The target is a DUF1643 domain-containing protein from Actinomycetes.

Target sequence: MIAYPAGQEPDFWQPNPADARHRFALGRVGDCTPESPPLVVIGMNPSHARETESDKTVNHIINVSRREHSGWLMLNLYPERSPKPKALKLYDAGLSAANCEAIEHVLGLVGATEVLGAWGNMGGSATLRRALPDVQTLLDRMSVRAYTLDALLNTGNPAHPHPPGRPLPMLGPKRYLT

Starting minibinder sequence: LRVLRRPPTDAFDVLHLRVGVNQAVADGDVEQARRAADIVKAFRDLVSERQSERAIERILARYRRLERRAAQ

Structure prediction before any mutation:
């Protein structure tokens, strides 16, 4: 069981935590305004982290957020909980649409115009590869740019912040994917 | 804002209220912050069903802090 850093506990989530199958959003809005939005991250799919328990990836994102943000929000390419991206069920267009709707609401309400891309090469998941263009089309439609913190992979994908072993430094500078 | 004129029925309505009260505090707009707090108080059971008590406490605390500051 991994605890959240003190003062960084989530204060926003969708859906209700009793739904163990999906997580569209998890984070801490804190005192953020549209002029000073939280660090918004788009990772692969949710794993362990929920309102009461963190994981290594989320805690690393929280540490990154402390540099220049007063809050953090984790979003995903696909909302199905799984510790292994390869174990995701077959791509479901309705679920991807619901995920994109959640991303759109979050970005619009917090006023984010850019997101930290963090999906790596998607862990070899066909489902994540199918979901990626849905999210990219949404971001383009909203004029929201994805960036890395000096963590661009040779494939053009943004690195996952916590590859096997230890976390990437994620110190910057920003490098926009498009 | 249209969301502030109706019961908060989902987590995004609560997010809207959260960001709205934060903006009202940043602007020193006591009336707008009070309106957000009143909505949360009036529909507390619905908000608690969709979000944590922590979200409710944050909205109310932000308003009270702004109100106290405006009275100084």
């Amino acid at each position: 069981m991994i605890a959240y850093p003190a003062g960084q506990e989530p204060d926003f989530w969708q859906p209700n935590p009793a739904d163990a199958r999906h997580r569209f959003a998890l984070g801490r809005v804190g005192d953020c305004t549209p002029e000073s939005p939280p660090l918004v991250v788009i990772g692969m799919n949710p794993s362990h982290a929920r309102e009461t328990e963190s994981d290594k990836t989320v805690n690393h994102i929280i540490n990154v957020s402390r540099r220049e943000h007063s809050g953090w929000l984790m979003l995903n390419l696909y909302p199905e909980r799984s510790p292994k991206p390869k174990a995701l069920k077959l791509y479901d267009a309705g679920l991807s649409a619901a995920n994109c709707e959640a991303i759109e609401h979050v970005l619009g309400l917090v006023g984010a115009t850019e997101v930290l891309g963090a999906w790596g090469n998607m862990g070899g998941s066909a489902t994540l590869r199918r979901a990626l263009p849905d999210v990219q089309t949404l971001l383009d439609r909203m004029s929201v740019r994805a960036y890395t913190l000096d963590a661009l992979l040779n494939t053009g994908n943004p690195a996952h912040p916590h590859p096997p072993g230890r976390p990437l430094p994620m110190l910057g500078p920003k490098r926009y994917l498009t | 804002l249209r969301v502030l004129r109706r019961p908060p029925t989902d987590a995004f309505d609560v997010l809207h209220l959260r960001v709205g009260v934060n903006q009202a505090v940043a602007d020193g707009d006591v009336e707008q912050a009070r309106r957000a707090a009143d909505i949360v108080k009036a529909f507390r059971d619905l908000v608690s069903e969709r979000q944590s008590e922590r979200a409710i406490e944050r909205i109310l605390a932000r308003y009270r802090r702004l109100e106290r500051r405006a009275a100084q």

Every structure and every shift in binding described here came from a computer model's assessment of predicted interfaces, with nothing measured.

The first round put tyrosine in place of Phe12 and glutamate in place of Arg54 in the binder. Predicted binding was much stronger, and this became the parent sequence. On the first helix, Tyr12 still lay against the target's Phe12, Gln14 and His105, but traded Ala102 for Leu109. On the third helix, Glu54 gave up arginine's hydrogen bond to the target's Pro10 backbone and found no lasting partner. Tyrosine's hydroxyl may suit this partly polar patch, though either change could have brought the gain.

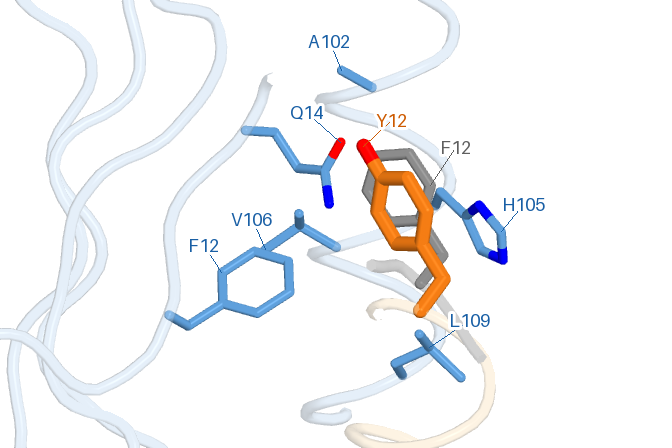
Tyrosine in place of Phe12 near target Phe12, Gln14, His105 and Leu109, with the old side chain gray, the new one orange and target residues blue. These views use one predicted model apiece and draw its polar contacts as dashes; a bond that most other predictions lack is treated as absent in the text.

Round two tried tyrosine in place of Arg18, which was predicted to diminish binding sharply. From the first helix, the arginine had formed a salt bridge with the target's Asp11 and a hydrogen bond to its backbone. Tyrosine cannot supply that charge, which may have mattered in this sequence, but the variant could not be placed reliably on the target.

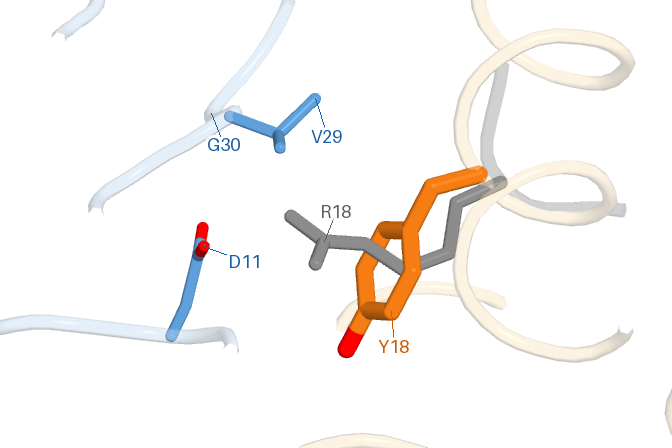
Tyrosine in place of Arg18, overlaid on the parent's pose beside target Asp11, Val29 and Gly30.

With phenylalanine in place of Tyr12 and leucine in place of Asn22, predicted binding was far weaker, and the model settled on no clear arrangement. Asn22, on the first helix, had hydrogen-bonded to the backbone of the target's Gly30 and Cys32. A leucine side chain cannot make such bonds, a plausible cost, although Tyr12 lost its hydroxyl at the same time.

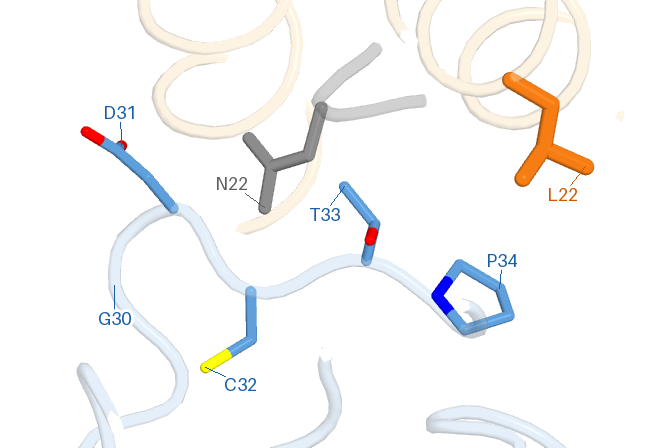
Leucine in place of Asn22, overlaid on the parent's pose near the target loop from Gly30 to Pro34.

Next came asparagine in place of Leu1 and glycine in place of Ala26. Predicted binding was weaker. The original residues had only grazed the target, Leu1 at Pro34 and Ala26 at Thr33, and neither replacement held a contact. Elsewhere, the binder's Tyr12 shifted from target Leu109 to Ala102. Glycine may have loosened the first helix, but such marginal contacts explain little.

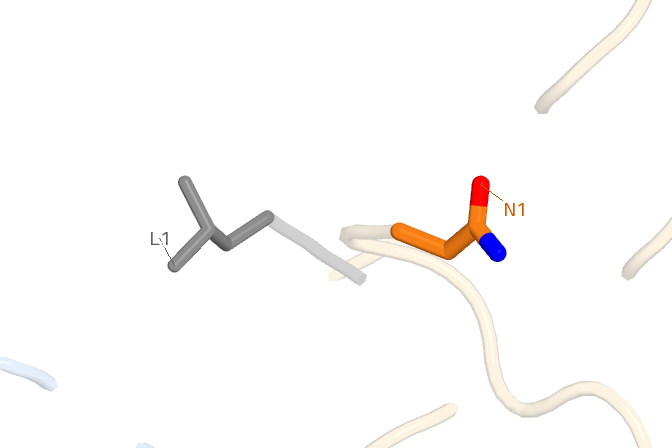
Asparagine in place of Leu1, with the old binder overlaid on the new pose and no target residue close enough to draw.

Round five combined methionine in place of Tyr12 with threonine in place of Arg50, a pairing predicted to diminish binding. Met12 reached the target's Ala102 and Val106 but left Gln14 and Leu109. On the second helix, Thr50 exchanged a salt bridge with target Glu51 for contact and backbone pairing with Trp13, while the binder's Gln51 lost its hold on Trp13 and Asn16. The new contacts apparently did not make up for the old ones.

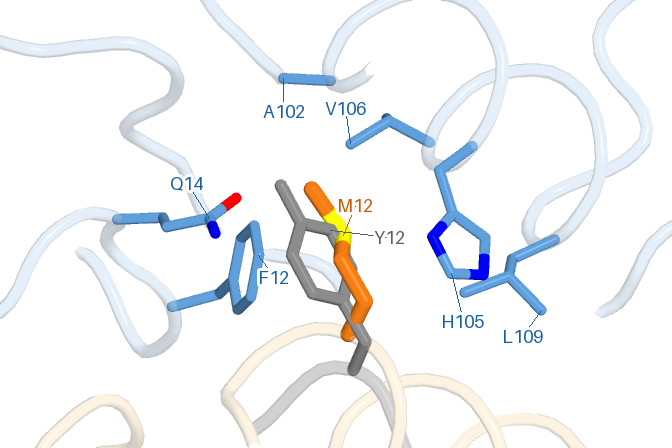
Methionine in place of Tyr12 among target Phe12, Gln14, Ala102, His105, Val106 and Leu109.

Phenylalanine in place of both Arg50 and Arg62 left predicted binding far weaker, with no dependable model of the complex. Each arginine had paired with a target acid: Arg50 with Glu51, and Arg62, from the third helix, with Asp31. Uncharged rings are probably poor substitutes beside these carboxylates.

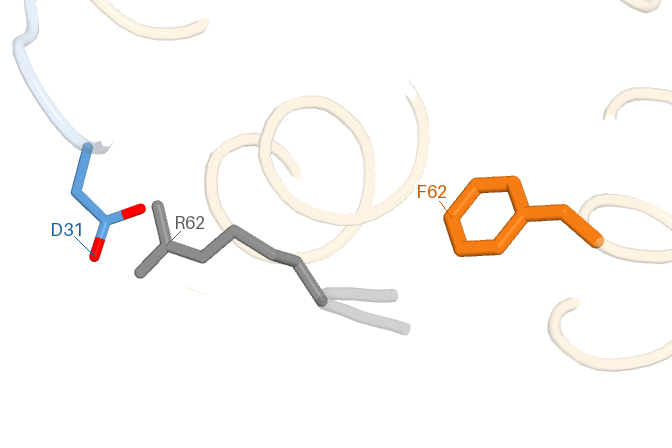
Phenylalanine in place of Arg62, overlaid on the parent's pose beside target Asp31.

Round seven placed leucine in place of Gln51, in the loop between the binder's second and third helices. This was predicted to boost binding, and the variant became the parent sequence, keeping Tyr12 and Glu54. Glutamine had touched the target's Phe12, Trp13 and Asn16 and hydrogen-bonded to the Trp13 backbone, whereas leucine touched only Phe12. A nonpolar side chain against that ring seems to have been worth more than glutamine's wider reach. The binder also resettled, bringing Leu1 against target Leu109 and Ala11 against Gln14.

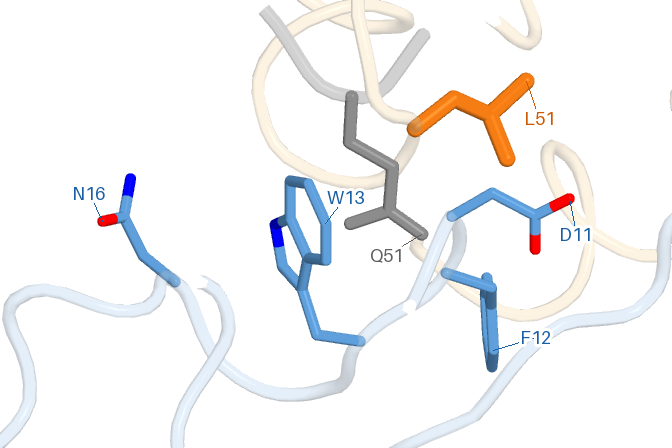
Leucine in place of Gln51 near target Asp11, Phe12, Trp13 and Asn16.

The following round paired asparagine in place of Gln23 with lysine in place of Arg50. Predicted binding was much weaker, and the binder's position became uncertain. Gln23, on the first helix, had brushed the target's Thr33, Pro34 and Glu35. In the new parent, Arg50 paired its backbone with target Trp13, hydrogen-bonded to Gln14 and rested against Pro15. Lysine keeps the charge without arginine's broad hydrogen-bonding tip, but the shorter residue at 23 could equally have been responsible.

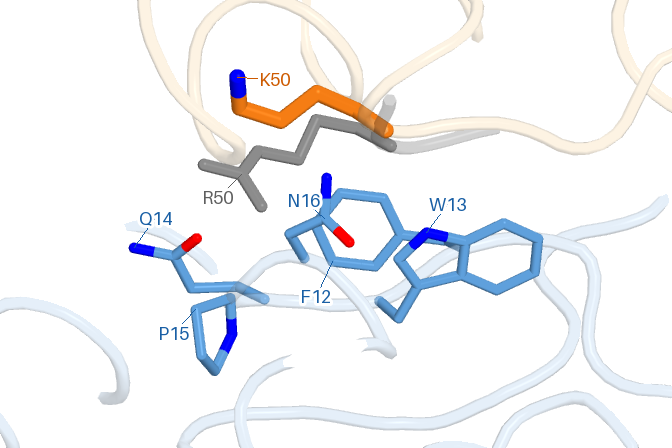
Lysine in place of Arg50, overlaid on the parent's pose along target Phe12 to Asn16.

Round nine tested methionine in place of Leu1 with tyrosine in place of Arg18, and predicted binding was essentially unchanged. Met1 kept the contact with target Leu109. Tyr18 replaced the salt bridge to Asp11 with a hydrogen bond, while retaining contact with Val29 and a hydrogen bond to the Gly30 backbone. Given round two, the need for a charge here appears to depend on the surrounding sequence, which now included Met1 and Leu51. The parent stayed as it was.

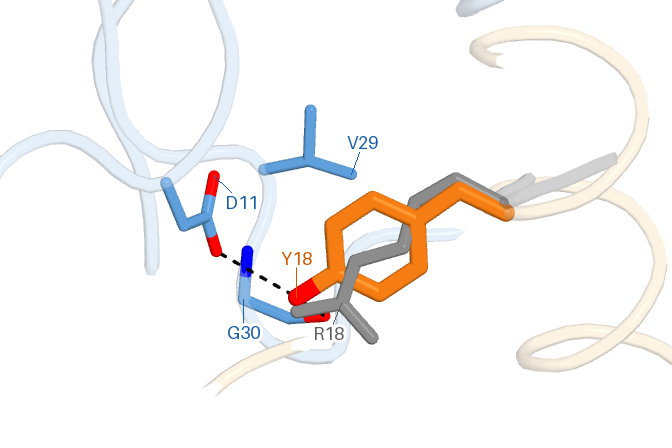
Tyrosine in place of Arg18 beside target Asp11, Val29 and Gly30.

Glutamine in place of Glu49, on the second helix, made no appreciable difference to predicted binding and was not kept. Both residues hydrogen-bonded to the target's Trp13 through their own backbone, which probably explains why the side chain's charge mattered so little.

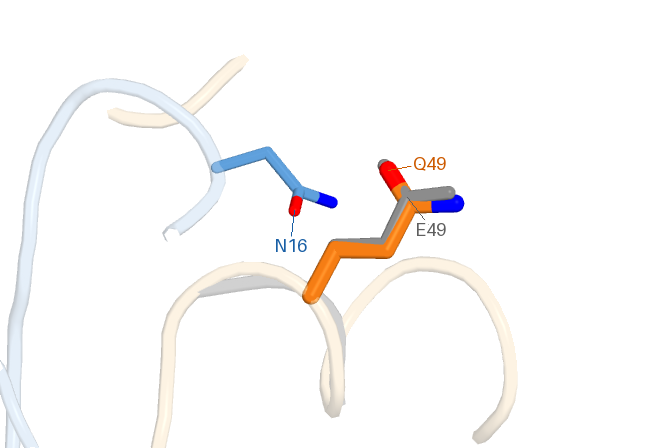
Glutamine in place of Glu49 near target Asn16.

Round eleven brought threonine in place of Asp10 and asparagine in place of Gln23. Together they were predicted to diminish binding greatly. Binder position 10, in the opening loop, had no lasting target contact either way. Asn23 settled against target Pro34, and the binder's Arg50 lost its hydrogen bond to Gln14. These small shifts hardly account for the drop. Asn23 had now appeared in two much weaker predictions, though never alone.

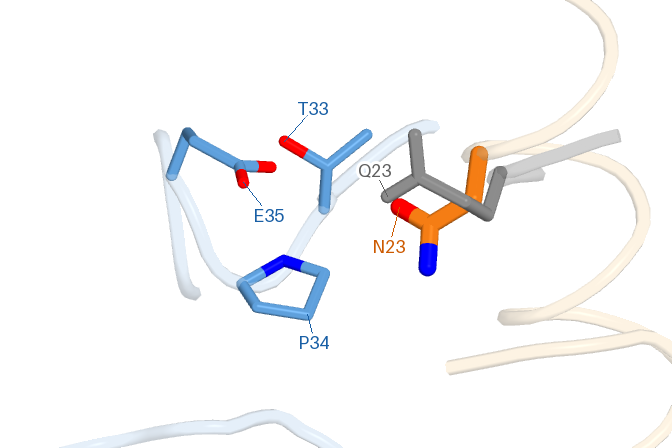
Asparagine in place of Gln23 beside target Thr33, Pro34 and Glu35.

With glutamine in place of Leu1 and serine in place of Ala26, predicted binding held about level, so the parent was retained. Gln1 let go of the target's Leu109, and Ser26 skimmed Thr33 as alanine had. Both positions seem peripheral enough to accept these polar residues.

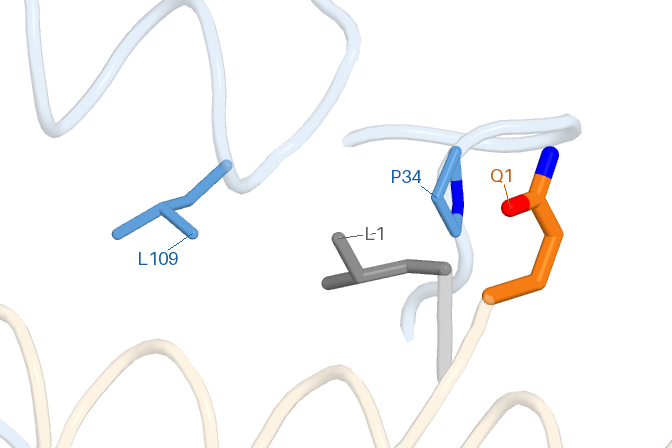
Glutamine in place of Leu1 near target Pro34 and Leu109.

Glutamate in place of Arg50 and methionine in place of Arg58 came next, giving much weaker predicted binding. Glu50 kept the backbone pairing with target Trp13 and touched Phe12, but lost Gln14 and Pro15. On the third helix, Met58 abandoned the salt bridge to Asp31. Removing positive charges and adding a negative one likely suited this acidic surface poorly.

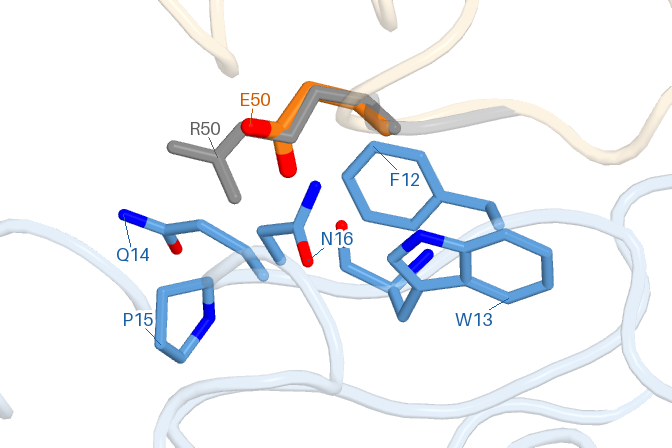
Glutamate in place of Arg50 along target Phe12 to Asn16.

Round fourteen introduced alanine in place of Leu15 and asparagine in place of Arg18. Predicted binding was far weaker, and no trustworthy placement emerged. Leu15, on the first helix, had nestled among the target's Phe12, Val106 and Leu109, a hydrophobic patch that alanine would leave largely unfilled. Asparagine may also have been too short to span Asp11 and Gly30, as both arginine and tyrosine had been able to do.

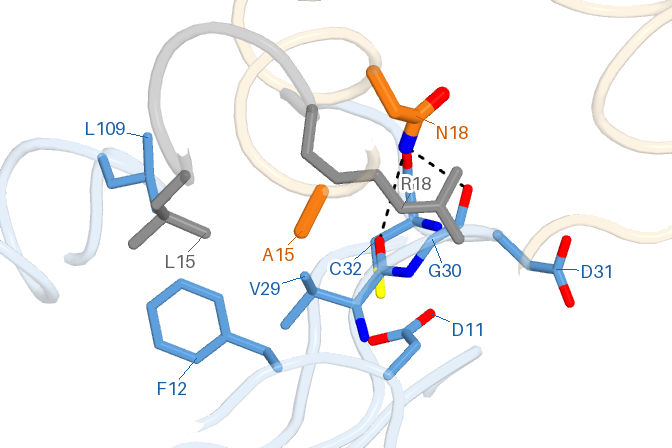
Asparagine in place of Arg18 and alanine in place of Leu15, with target Asp11, Phe12, Val29 to Cys32 and Leu109.

Phenylalanine in place of Leu1, together with glutamate in place of Leu51, was predicted to diminish binding severely. Phe1 touched both Pro34 and Leu109 on the target. Glu51, however, left target Phe12 and sat at the fringe of Asp11, while the binder's Arg18 lost Val29 and Gly30. Trading a nonpolar contact for an acid near another acid is the likelier cause, consistent with round seven, although the changes were not separated.

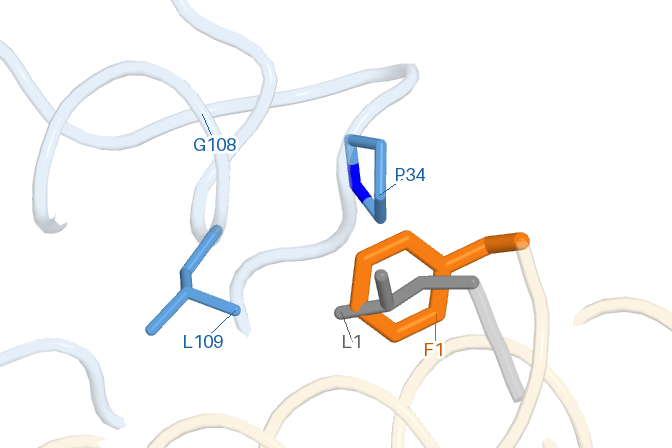
Phenylalanine in place of Leu1 near target Pro34, Gly108 and Leu109.

Round sixteen used arginine in place of Ser52 and lysine in place of Ala55. Predicted binding became much weaker, and the model could not confidently position the binder. Ser52, in the loop, had paired its backbone with the target's Asp11 and lain against Asp11 and Trp13. Ala55, on the third helix, had also sat against Asp11. Positive charges might look attractive beside an aspartate, but these long side chains probably lacked room.

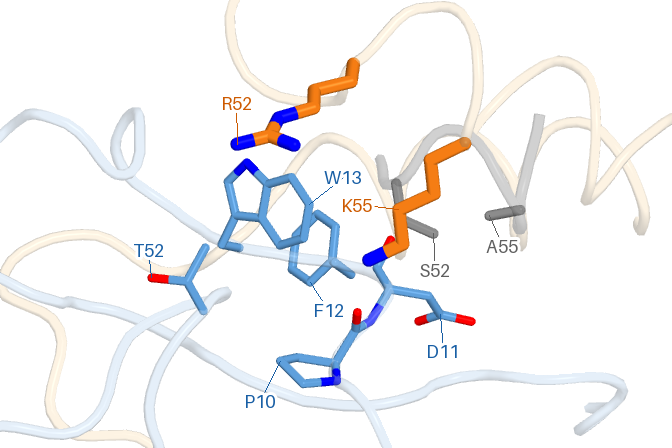
Arginine in place of Ser52 and lysine in place of Ala55, overlaid on the parent's pose near target Pro10 to Trp13 and Thr52.

With isoleucine in place of Ser48 and tyrosine in place of Arg58, predicted binding was far weaker and the complex was left unresolved. Ser48, on the second helix, had only lightly met the target's Trp13, while Arg58 had formed a salt bridge with Asp31. Losing that bridge fits round thirteen, though the bulkier, branched isoleucine may have contributed.

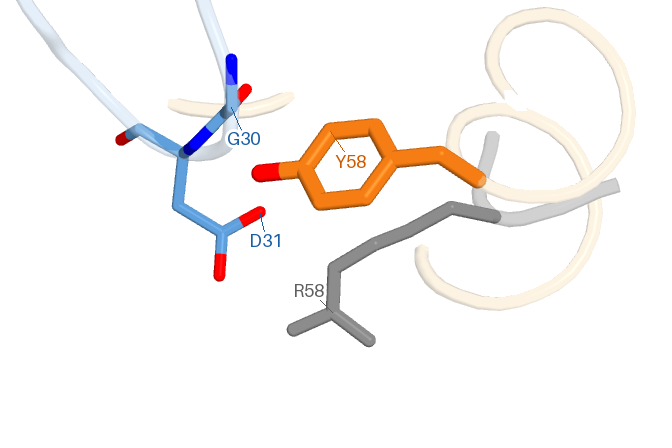
Tyrosine in place of Arg58, overlaid on the parent's pose beside target Gly30 and Asp31.

The best design overall was the one from round seven, carrying Tyr12, Leu51 and Glu54. Its predicted binding was much stronger than the starting design's, and its interface was modelled with confidence. In that model, Glu54 formed a salt bridge with the target's Arg28, although it also lay near the like-charged Glu9.

Final sequence: LRVLRRPPTDAYDVLHLRVGVNQAVADGDVEQARRAADIVKAFRDLVSERLSEEAIERILARYRRLERRAAQ

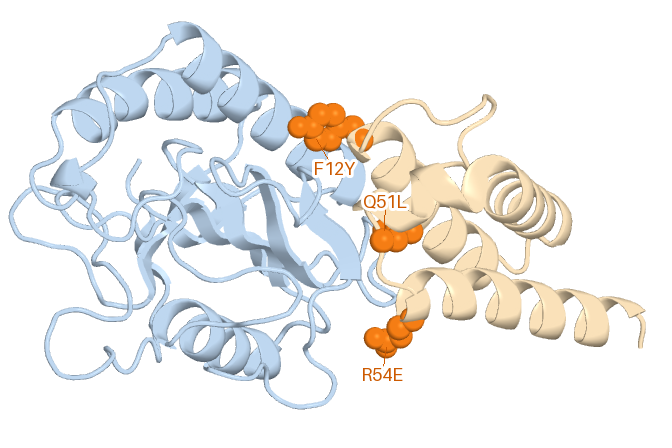
The whole final complex, with the target pale blue, the binder pale orange and side chains that differ from the start as orange spheres.

For this target, the predictions favor nonpolar cover over Phe12 and the neighboring helix. Binder Leu15 met the target's Phe12, Val106 and Leu109, with Tyr12 alongside at Gln14, Ala102 and His105. Leucine at binder position 51, also against target Phe12, was the one improvement traceable to a single change.

Around that patch, the predictions favor polar partners for the target's acids and exposed backbone. That means arginines at binder positions 58 and 62 for Asp31, asparagine at 22 for Gly30 and Cys32, and a long hydrogen-bonding side chain at 18 for Asp11, with arginine the safer choice. Along the target strand from Asp11 to Gln14, they favor backbone pairing from binder residues 49, 50 and 52, with arginine at 50 and small side chains at 52 and 55.

Binder positions 1, 26 and 49 tolerated some substitutions. The predictions argue against shrinking Leu15, placing acids at 50 or 51, crowding 52 and 55, shortening Gln23 or removing the arginines facing Asp31, though each of these cautions rests on changes made in pairs.